The target is a hemerythrin HHE cation binding domain-containing protein from Xanthomonadaceae.

Target sequence: MKRDILKTLKDEHDELRSLFDQLKETTDRGVKTRQSLLETIENSLIPHAKWEEQVFYPAFKERADRDGLQTHAEALAEHHAVENSVIPEVHSADPGTPEFAGRTKVFGELIDHHAKEEENTMFKMARELFSAEERAQLDEDYEVWKASDDAQQQVAQEKTNAQRKAAAASKGSQTTVNEQGQ

Starting binder sequence: NEEEIKKIEQQMEQVSKEIIKAATMMAEIESSPGSDSEEAEERYNQLFQEAIELVKKYARLEIEAEELKQ

Modelled complex:
């Protein structure tokens, strides 16, 4: 069977769903397990999202009709919401707390919603917009890129960005106190 | 057109902040005592639907801005 980027992305969605299900089964005592699951989730999610933003989404947008343009814009907005709210919120929480559990539940539900919208709408459109040969080439390109130094640098950068956004959120809560402590 | 594009982009930024706020409130509900109550679940689901509607609004604004750039 010929390789297909849409199948690869769907398989990665299923992996993420499974990882989030495992995370929901943990308790506040399972700190190391929670940390390990979050790291595994991010190692899968970040390359997936960055490839979509840099390669797949622009290629889709260039071919899309009006409905496809709306689907593209919604997908990108969902990426931004997760990156700027949910991921920093998770990093702000102690893994041994109910706050961590609640934030990771929201994280998983937003990812699942995003994945379902892609699978039910964008990927259906993409099967019409890209030939089987083009999808096979995209899948090979993704595999090569994920193994590259560039991909690993982007993953590391996004993890650093998540920590910075988490720290900024904490400072925002304490800004009035710290401004006078010059 | 440039003035209209800037206004739309400002609206998009505001909508993005509202999406972030809704997601934060959802996380607060799930972290709080009583998160399993019927009232908490209803509030969570309402925020989720609000966030999804805001995502759709963001998308409409982006398309409108793109059309003006052409």
């Amino acid at each position: 069977m010929k390789r297909d980027i849409l199948k690869t992305l769907k398989d990665e969605h299923d992996e993420l769903r499974s990882l989030f299900d495992q995370l929901k089964e943990t308790t506040d005592r399972g700190v190391k397990t929670r940390q390990s699951l979050l790291e595994t989730i991010e190692n899968s999610l970040i390359p997936h999202a960055k490839w979509e933003e840099q390669v797949f989404y622009p290629a889709f947008k260039e071919r899309a009709d009006r409905d496809g343009l709306q689907t593209h814009a919604e997908a990108l907005a969902e990426h931004h919401a997760v990156e700027n709210s949910v991921i920093p919120e998770v990093h702000s929480a102690d893994p041994g707390t109910p706050e961590f559990a609640g934030r990771t539940k929201v994280f998983g539900e937003l990812i699942d919603h995003h994945a379902k919208e892609e699978e039910n709408t964008m990927f259906k459109m993409a099967r019409e917009l890209f030939s089987a040969e083009e999808r096979a080439q995209l899948d090979e390109d993704y595999e090569v890129w994920k193994a590259s130094d560039d991909a690993q640098q982007q993953v590391a950068q996004e993890k650093t960005n998540a920590q910075r956004k988490a720290a900024a959120a904490s400072k925002g809560s304490q800004t009035t106190v710290n401004e006078q402590g010059q | 057109n440039e003035e209209e594009i800037k206004k739309i982009e400002q609206q998009m930024e505001q909508v993005s902040k509202e999406i972030i706020k809704a997601a934060t409130m959802m996380a607060e509900i799930e972290s709080s005592p009583g998160s399993d109550s019927e009232e908490a679940e209803e509030r969570y689901n309402q925020l989720f639907q609000e966030a999804i509607e805001l995502v759709k609004k963001y998308a409409r604004l982006e398309i409108e801005a793109e059309e003006l750039k052409q």

Every structure described here was computed, and every gain, loss or neutral effect is an estimate rather than a measurement.

## Variant 1: Tyr44 to Leu

Tyr44, on the binder's second helix, lay against the target's Glu109 and hydrogen-bonded to it. Changing it to Leu was predicted to weaken binding greatly, and the complex could not be modelled reliably. Leucine lacks both the hydroxyl and the ring, and either loss may have mattered.

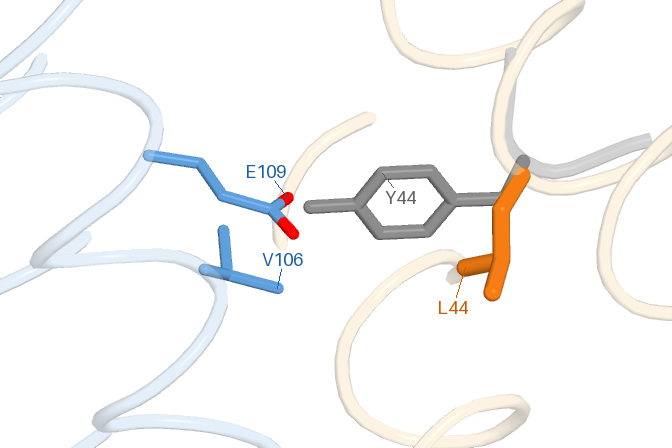
Tyr44 to Leu near the target's Val106 and Glu109, with the old side chain gray, the new one orange and target residues blue. Each close-up shows one of several predicted models, with close polar atoms joined by dashes; the text counts only contacts that most of the models share.

## Variant 2: Ala27 to Tyr

On the binder's first helix, Ala27 rested against the target's Arg103. Tyr here was predicted to impair binding. The ring reached the target's Val86, Glu89 and Val106 as well as Arg103, but its bulk may have disturbed a close fit.

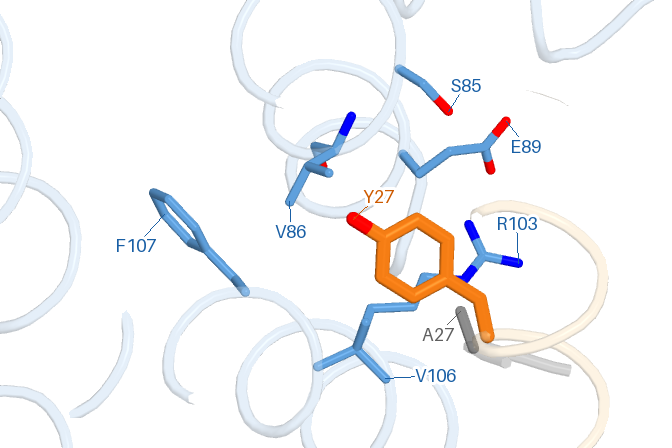
Ala27 to Tyr among the target's Val86, Glu89, Arg103 and Val106.

## Variant 3: Val55 to Ser

Val55, midway along the binder's second helix, leaned on the target's Glu78. The change to Ser was predicted to be very harmful, leaving the binder's placement uncertain. A small polar group probably could not replace valine's nonpolar contact.

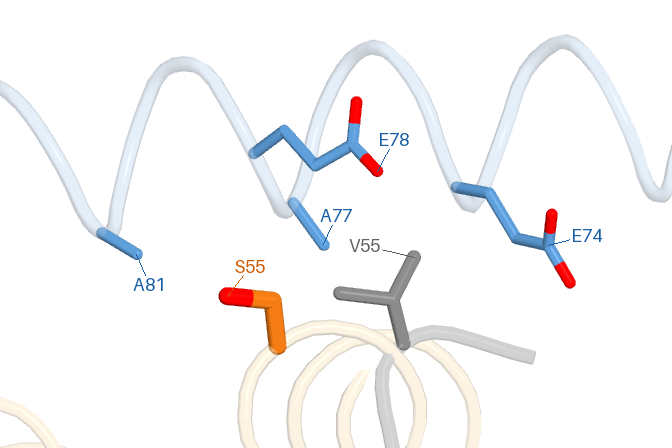
Val55 to Ser beside the target's Ala77, Glu78 and Ala81.

## Variant 4: Lys56 to Ala

The binder's neighbouring Lys56 only grazed the target's Glu74. With Ala in its place, binding was predicted to weaken sharply, and no dependable complex emerged. So faint a contact hardly explains this, though a positive charge may have been useful near the target's Glu74 and Glu78.

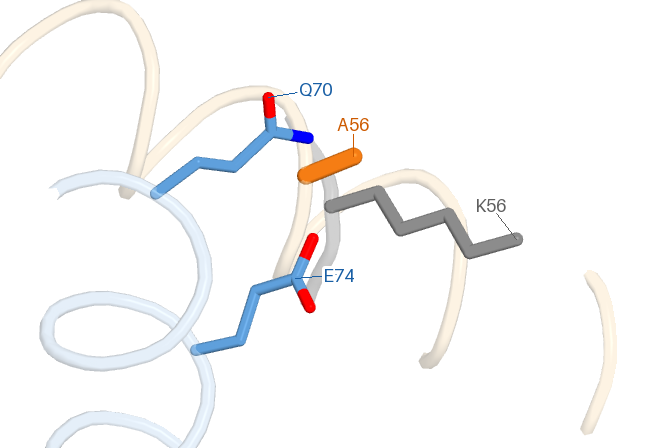
Lys56 to Ala near the target's Gln70 and Glu74.

## Variant 5: Ser31 to Arg

Ser31, on the binder's first helix, brushed the target's Pro98 and Glu99. Arg was predicted to be harmful here. The longer side chain kept only a faint touch on Pro98 and formed no salt bridge with Glu99, so it apparently added bulk without finding a partner.

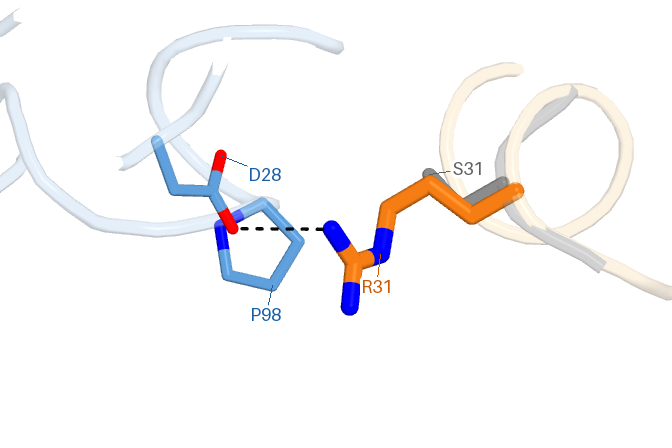
Ser31 to Arg near the target's Asp28 and Pro98, with the old binder laid onto the new pose.

## Variant 6: Ala59 to Val

Ala59, on the binder's second helix, sat against the target's Ala73 and Glu74. Changing it to Val was predicted to impair binding severely, and the modelling gave no trustworthy arrangement. The helices may have met too closely here for a branched side chain.

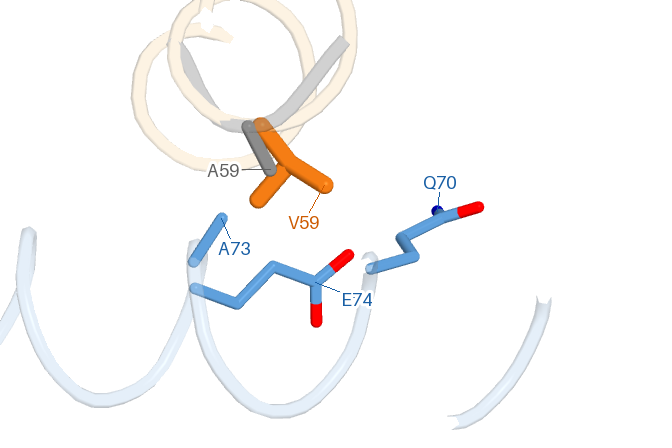
Ala59 to Val by the target's Gln70, Ala73 and Glu74, with the variant laid onto the earlier design's pose.

## Variant 7: Glu30 to Lys

Glu30, on the binder's first helix, lay along the target's Lys105 and formed a salt bridge with it. Reversing the charge with Lys was predicted to be harmless, with no real gain, so the parent sequence kept Glu. The lysine settled against the target's Gly102 instead. Either the salt bridge contributed little or the new contact made up for it.

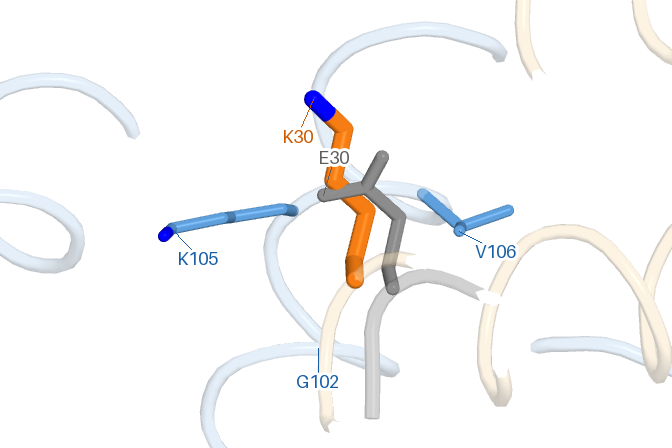
Glu30 to Lys beside the target's Gly102, Lys105 and Val106.

## Variant 8: Ala59 to Glu

This variant changed the binder's Ala59, which met the target's Ala73 and Glu74, to Glu. Binding was predicted to weaken greatly, with no reliable placement of the binder. Crowding was again a likely cause, perhaps compounded by repulsion from Glu74.

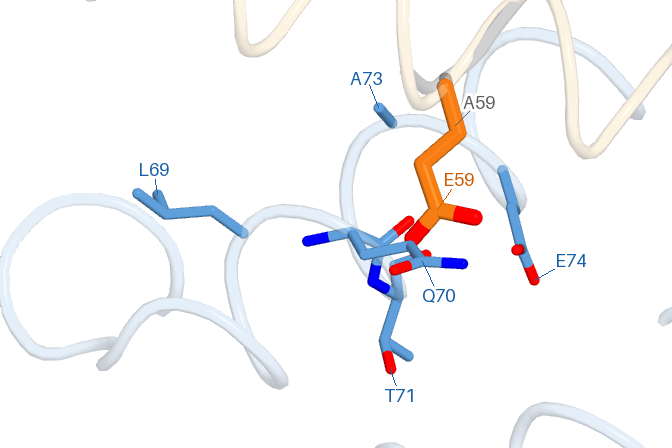
Ala59 to Glu near the target's Gln70, Ala73 and Glu74, with the variant laid onto the earlier design's pose.

## Variant 9: Ala59 to Ile

The binder's Ala59, against the target's Ala73 and Glu74, was next changed to Ile. This was predicted to be highly harmful and left the complex unresolved. Charged and nonpolar replacements had fared alike, which pointed to size as the shared problem.

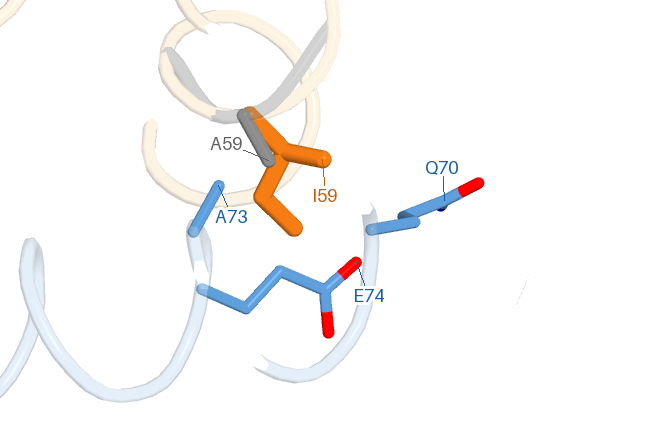
Ala59 to Ile by the target's Gln70, Ala73 and Glu74, with the variant laid onto the earlier design's pose.

## Variant 10: Ile63 to Leu

One turn further along the binder, Ile63 made only glancing contact with the target's Leu69 and Gln70. The change to Leu was predicted to strengthen binding greatly, and this variant became the parent sequence.

Leu63 nestled against the target's Gln70 and Ala73. Elsewhere, the binder's Ile20 gained contact with the target's Asn84, and its Ser31 hydrogen-bonded to the backbone of the target's Pro98. Leucine branches further from the backbone than isoleucine and suits a helix better, which may have helped the whole binder seat itself.

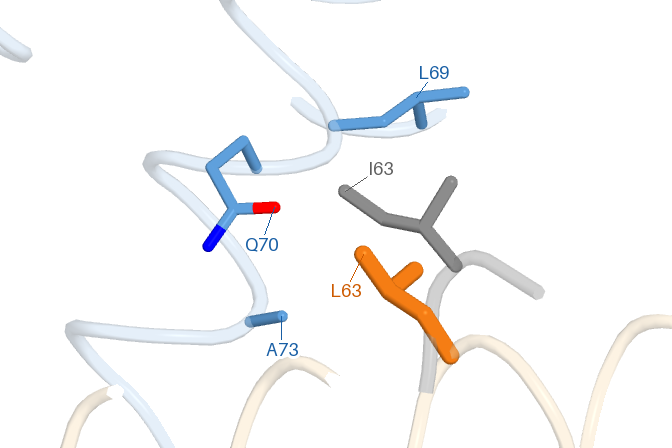
Ile63 to Leu beside the target's Leu69, Gln70 and Ala73.

## Variant 11: Lys56 to Leu

In the new parent sequence, Lys56, still just skimming the target's Glu74, was changed to Leu. The change was predicted to impair binding heavily, and no credible complex was found. Neither a small nor a large nonpolar residue had stood in for lysine, which hinted at a role for its charge, although the contacts did not establish one.

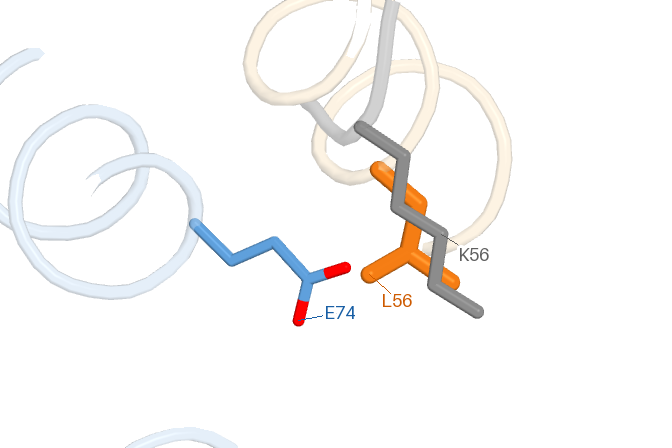
Lys56 to Leu near the target's Glu74.

## Variant 12: Met26 to Glu

Met26, on the binder's first helix, pressed against the target's Val106. Glu in its place was predicted to weaken binding markedly. It scarcely reached Val106, and the binder's Ile20, Ser31 and Leu63 lost their respective contacts with the target's Asn84, Pro98 and Gln70. A carboxylate was probably a poor match for this nonpolar spot.

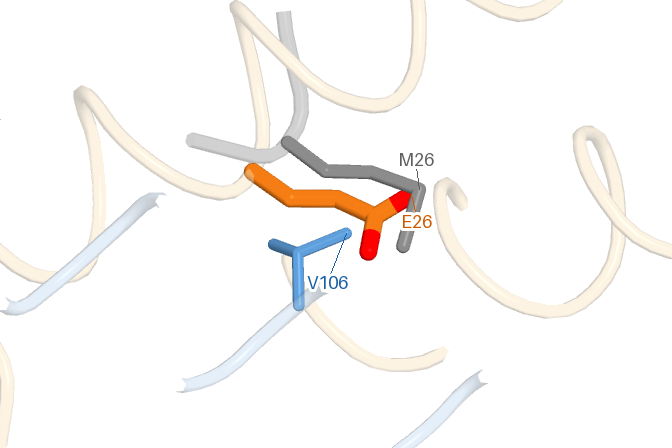
Met26 to Glu beside the target's Val106.

## Variant 13: Ile52 to Ala

On the binder's second helix, Ile52 lay against the target's His113. Shortening it to Ala was predicted to be very harmful. Alanine made no lasting contact with the target, and the binder's Ile20, Glu30 and Ser31 came away from the target's Asn84, Gly102 and Pro98, respectively. Isoleucine's bulk seemed to steady the wider interface.

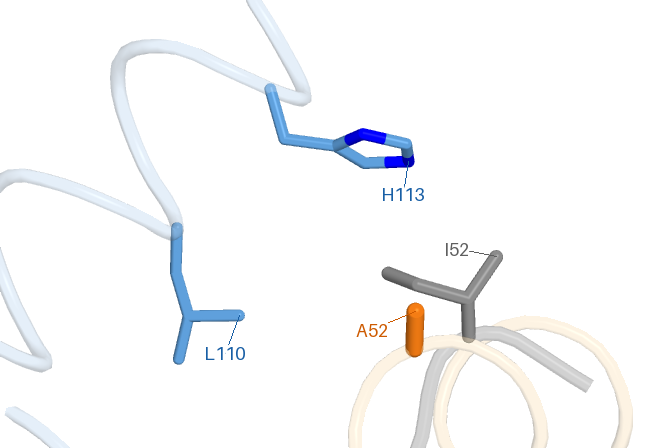
Ile52 to Ala near the target's Leu110 and His113.

## Variant 14: Phe48 to Met

The binder's Phe48 spanned the target's Glu109, Leu110 and His113. With Met there, binding was predicted to weaken severely, and the binder's position became uncertain. A flexible chain, though nonpolar, probably could not reproduce the ring's broad, rigid surface.

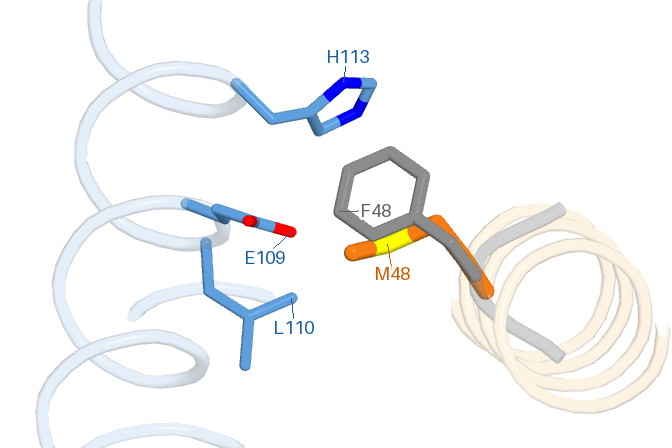
Phe48 to Met among the target's Glu109, Leu110 and His113.

## Variant 15: Ala27 to Ile

This variant changed the binder's Ala27, against the target's Arg103, to Ile. It was predicted to impair binding greatly. Isoleucine touched the target's Arg103 and Val106, but the binder's Ile20 lost the target's Asn84. As with tyrosine, the added bulk may have shifted the first helix out of place.

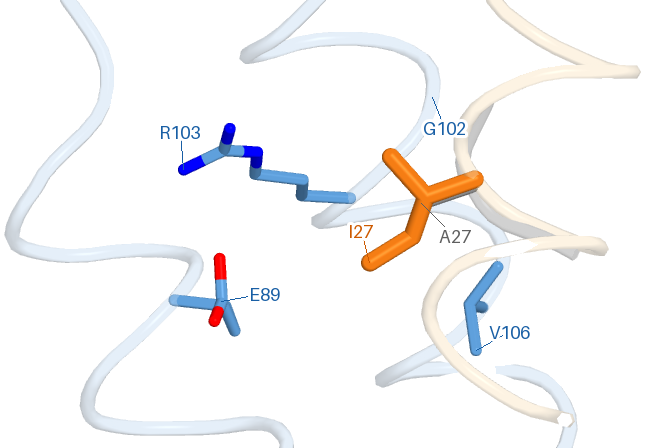
Ala27 to Ile near the target's Glu89, Gly102, Arg103 and Val106.

## Variant 16: Val55 to Ile

In the parent sequence, Val55 touched the target's Ala77 and Glu78. The change to Ile was predicted to improve binding and was kept. Isoleucine held both contacts and also reached the target's Ala81. Taken with the serine result, this suggested a site that rewarded nonpolar surface and had room for one more carbon.

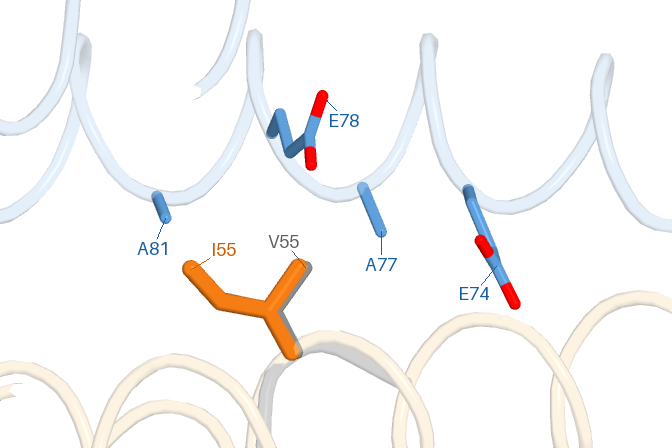
Val55 to Ile beside the target's Ala77, Glu78 and Ala81.

## What the predictions favor

The best design carried Ile63 to Leu and Val55 to Ile. It was predicted to bind far more strongly than the starting sequence, with a confidently modelled interface.

Final binder sequence: NEEEIKKIEQQMEQVSKEIIKAATMMAEIESSPGSDSEEAEERYNQLFQEAIELIKKYARLELEAEELKQ

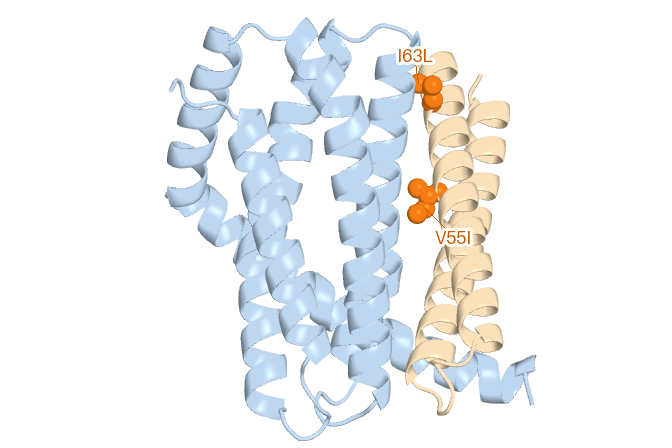
The final complex, with the target pale blue, the binder pale orange and the side chains that differ from the start as orange spheres.

The predictions favored a row of substantial side chains along the binder's second helix. Tyr44 hydrogen-bonded to the target's Glu109, while Phe48 and Ile52 covered the target's Leu110 and His113 patch. Ile55 filled the space by the target's Ala77, Glu78 and Ala81, and Leu63 met its Leu69, Gln70 and Ala73. On the first helix, nonpolar Met26 suited the target's Val106.

Other binder positions favored small residues: Ala27 against the target's Arg103, Ala59 against its Ala73 and Glu74, and Ser31 at the backbone of its Pro98. The binder's Lys56 was worth keeping despite its faint contact, whereas position 30 tolerated either charge.

The final model also paired the binder's Thr24 and Tyr58 with the target's Glu89 and His80 through hydrogen bonds, and its Glu66 and Glu67 with the target's Lys61 and Arg66 through salt bridges, though these binder positions were never varied.

The predictions argued against enlarging binder residues 27, 31 or 59, giving up the rings at 44 and 48, shrinking 52 or 55, making 56 nonpolar, or putting a negative charge at 26.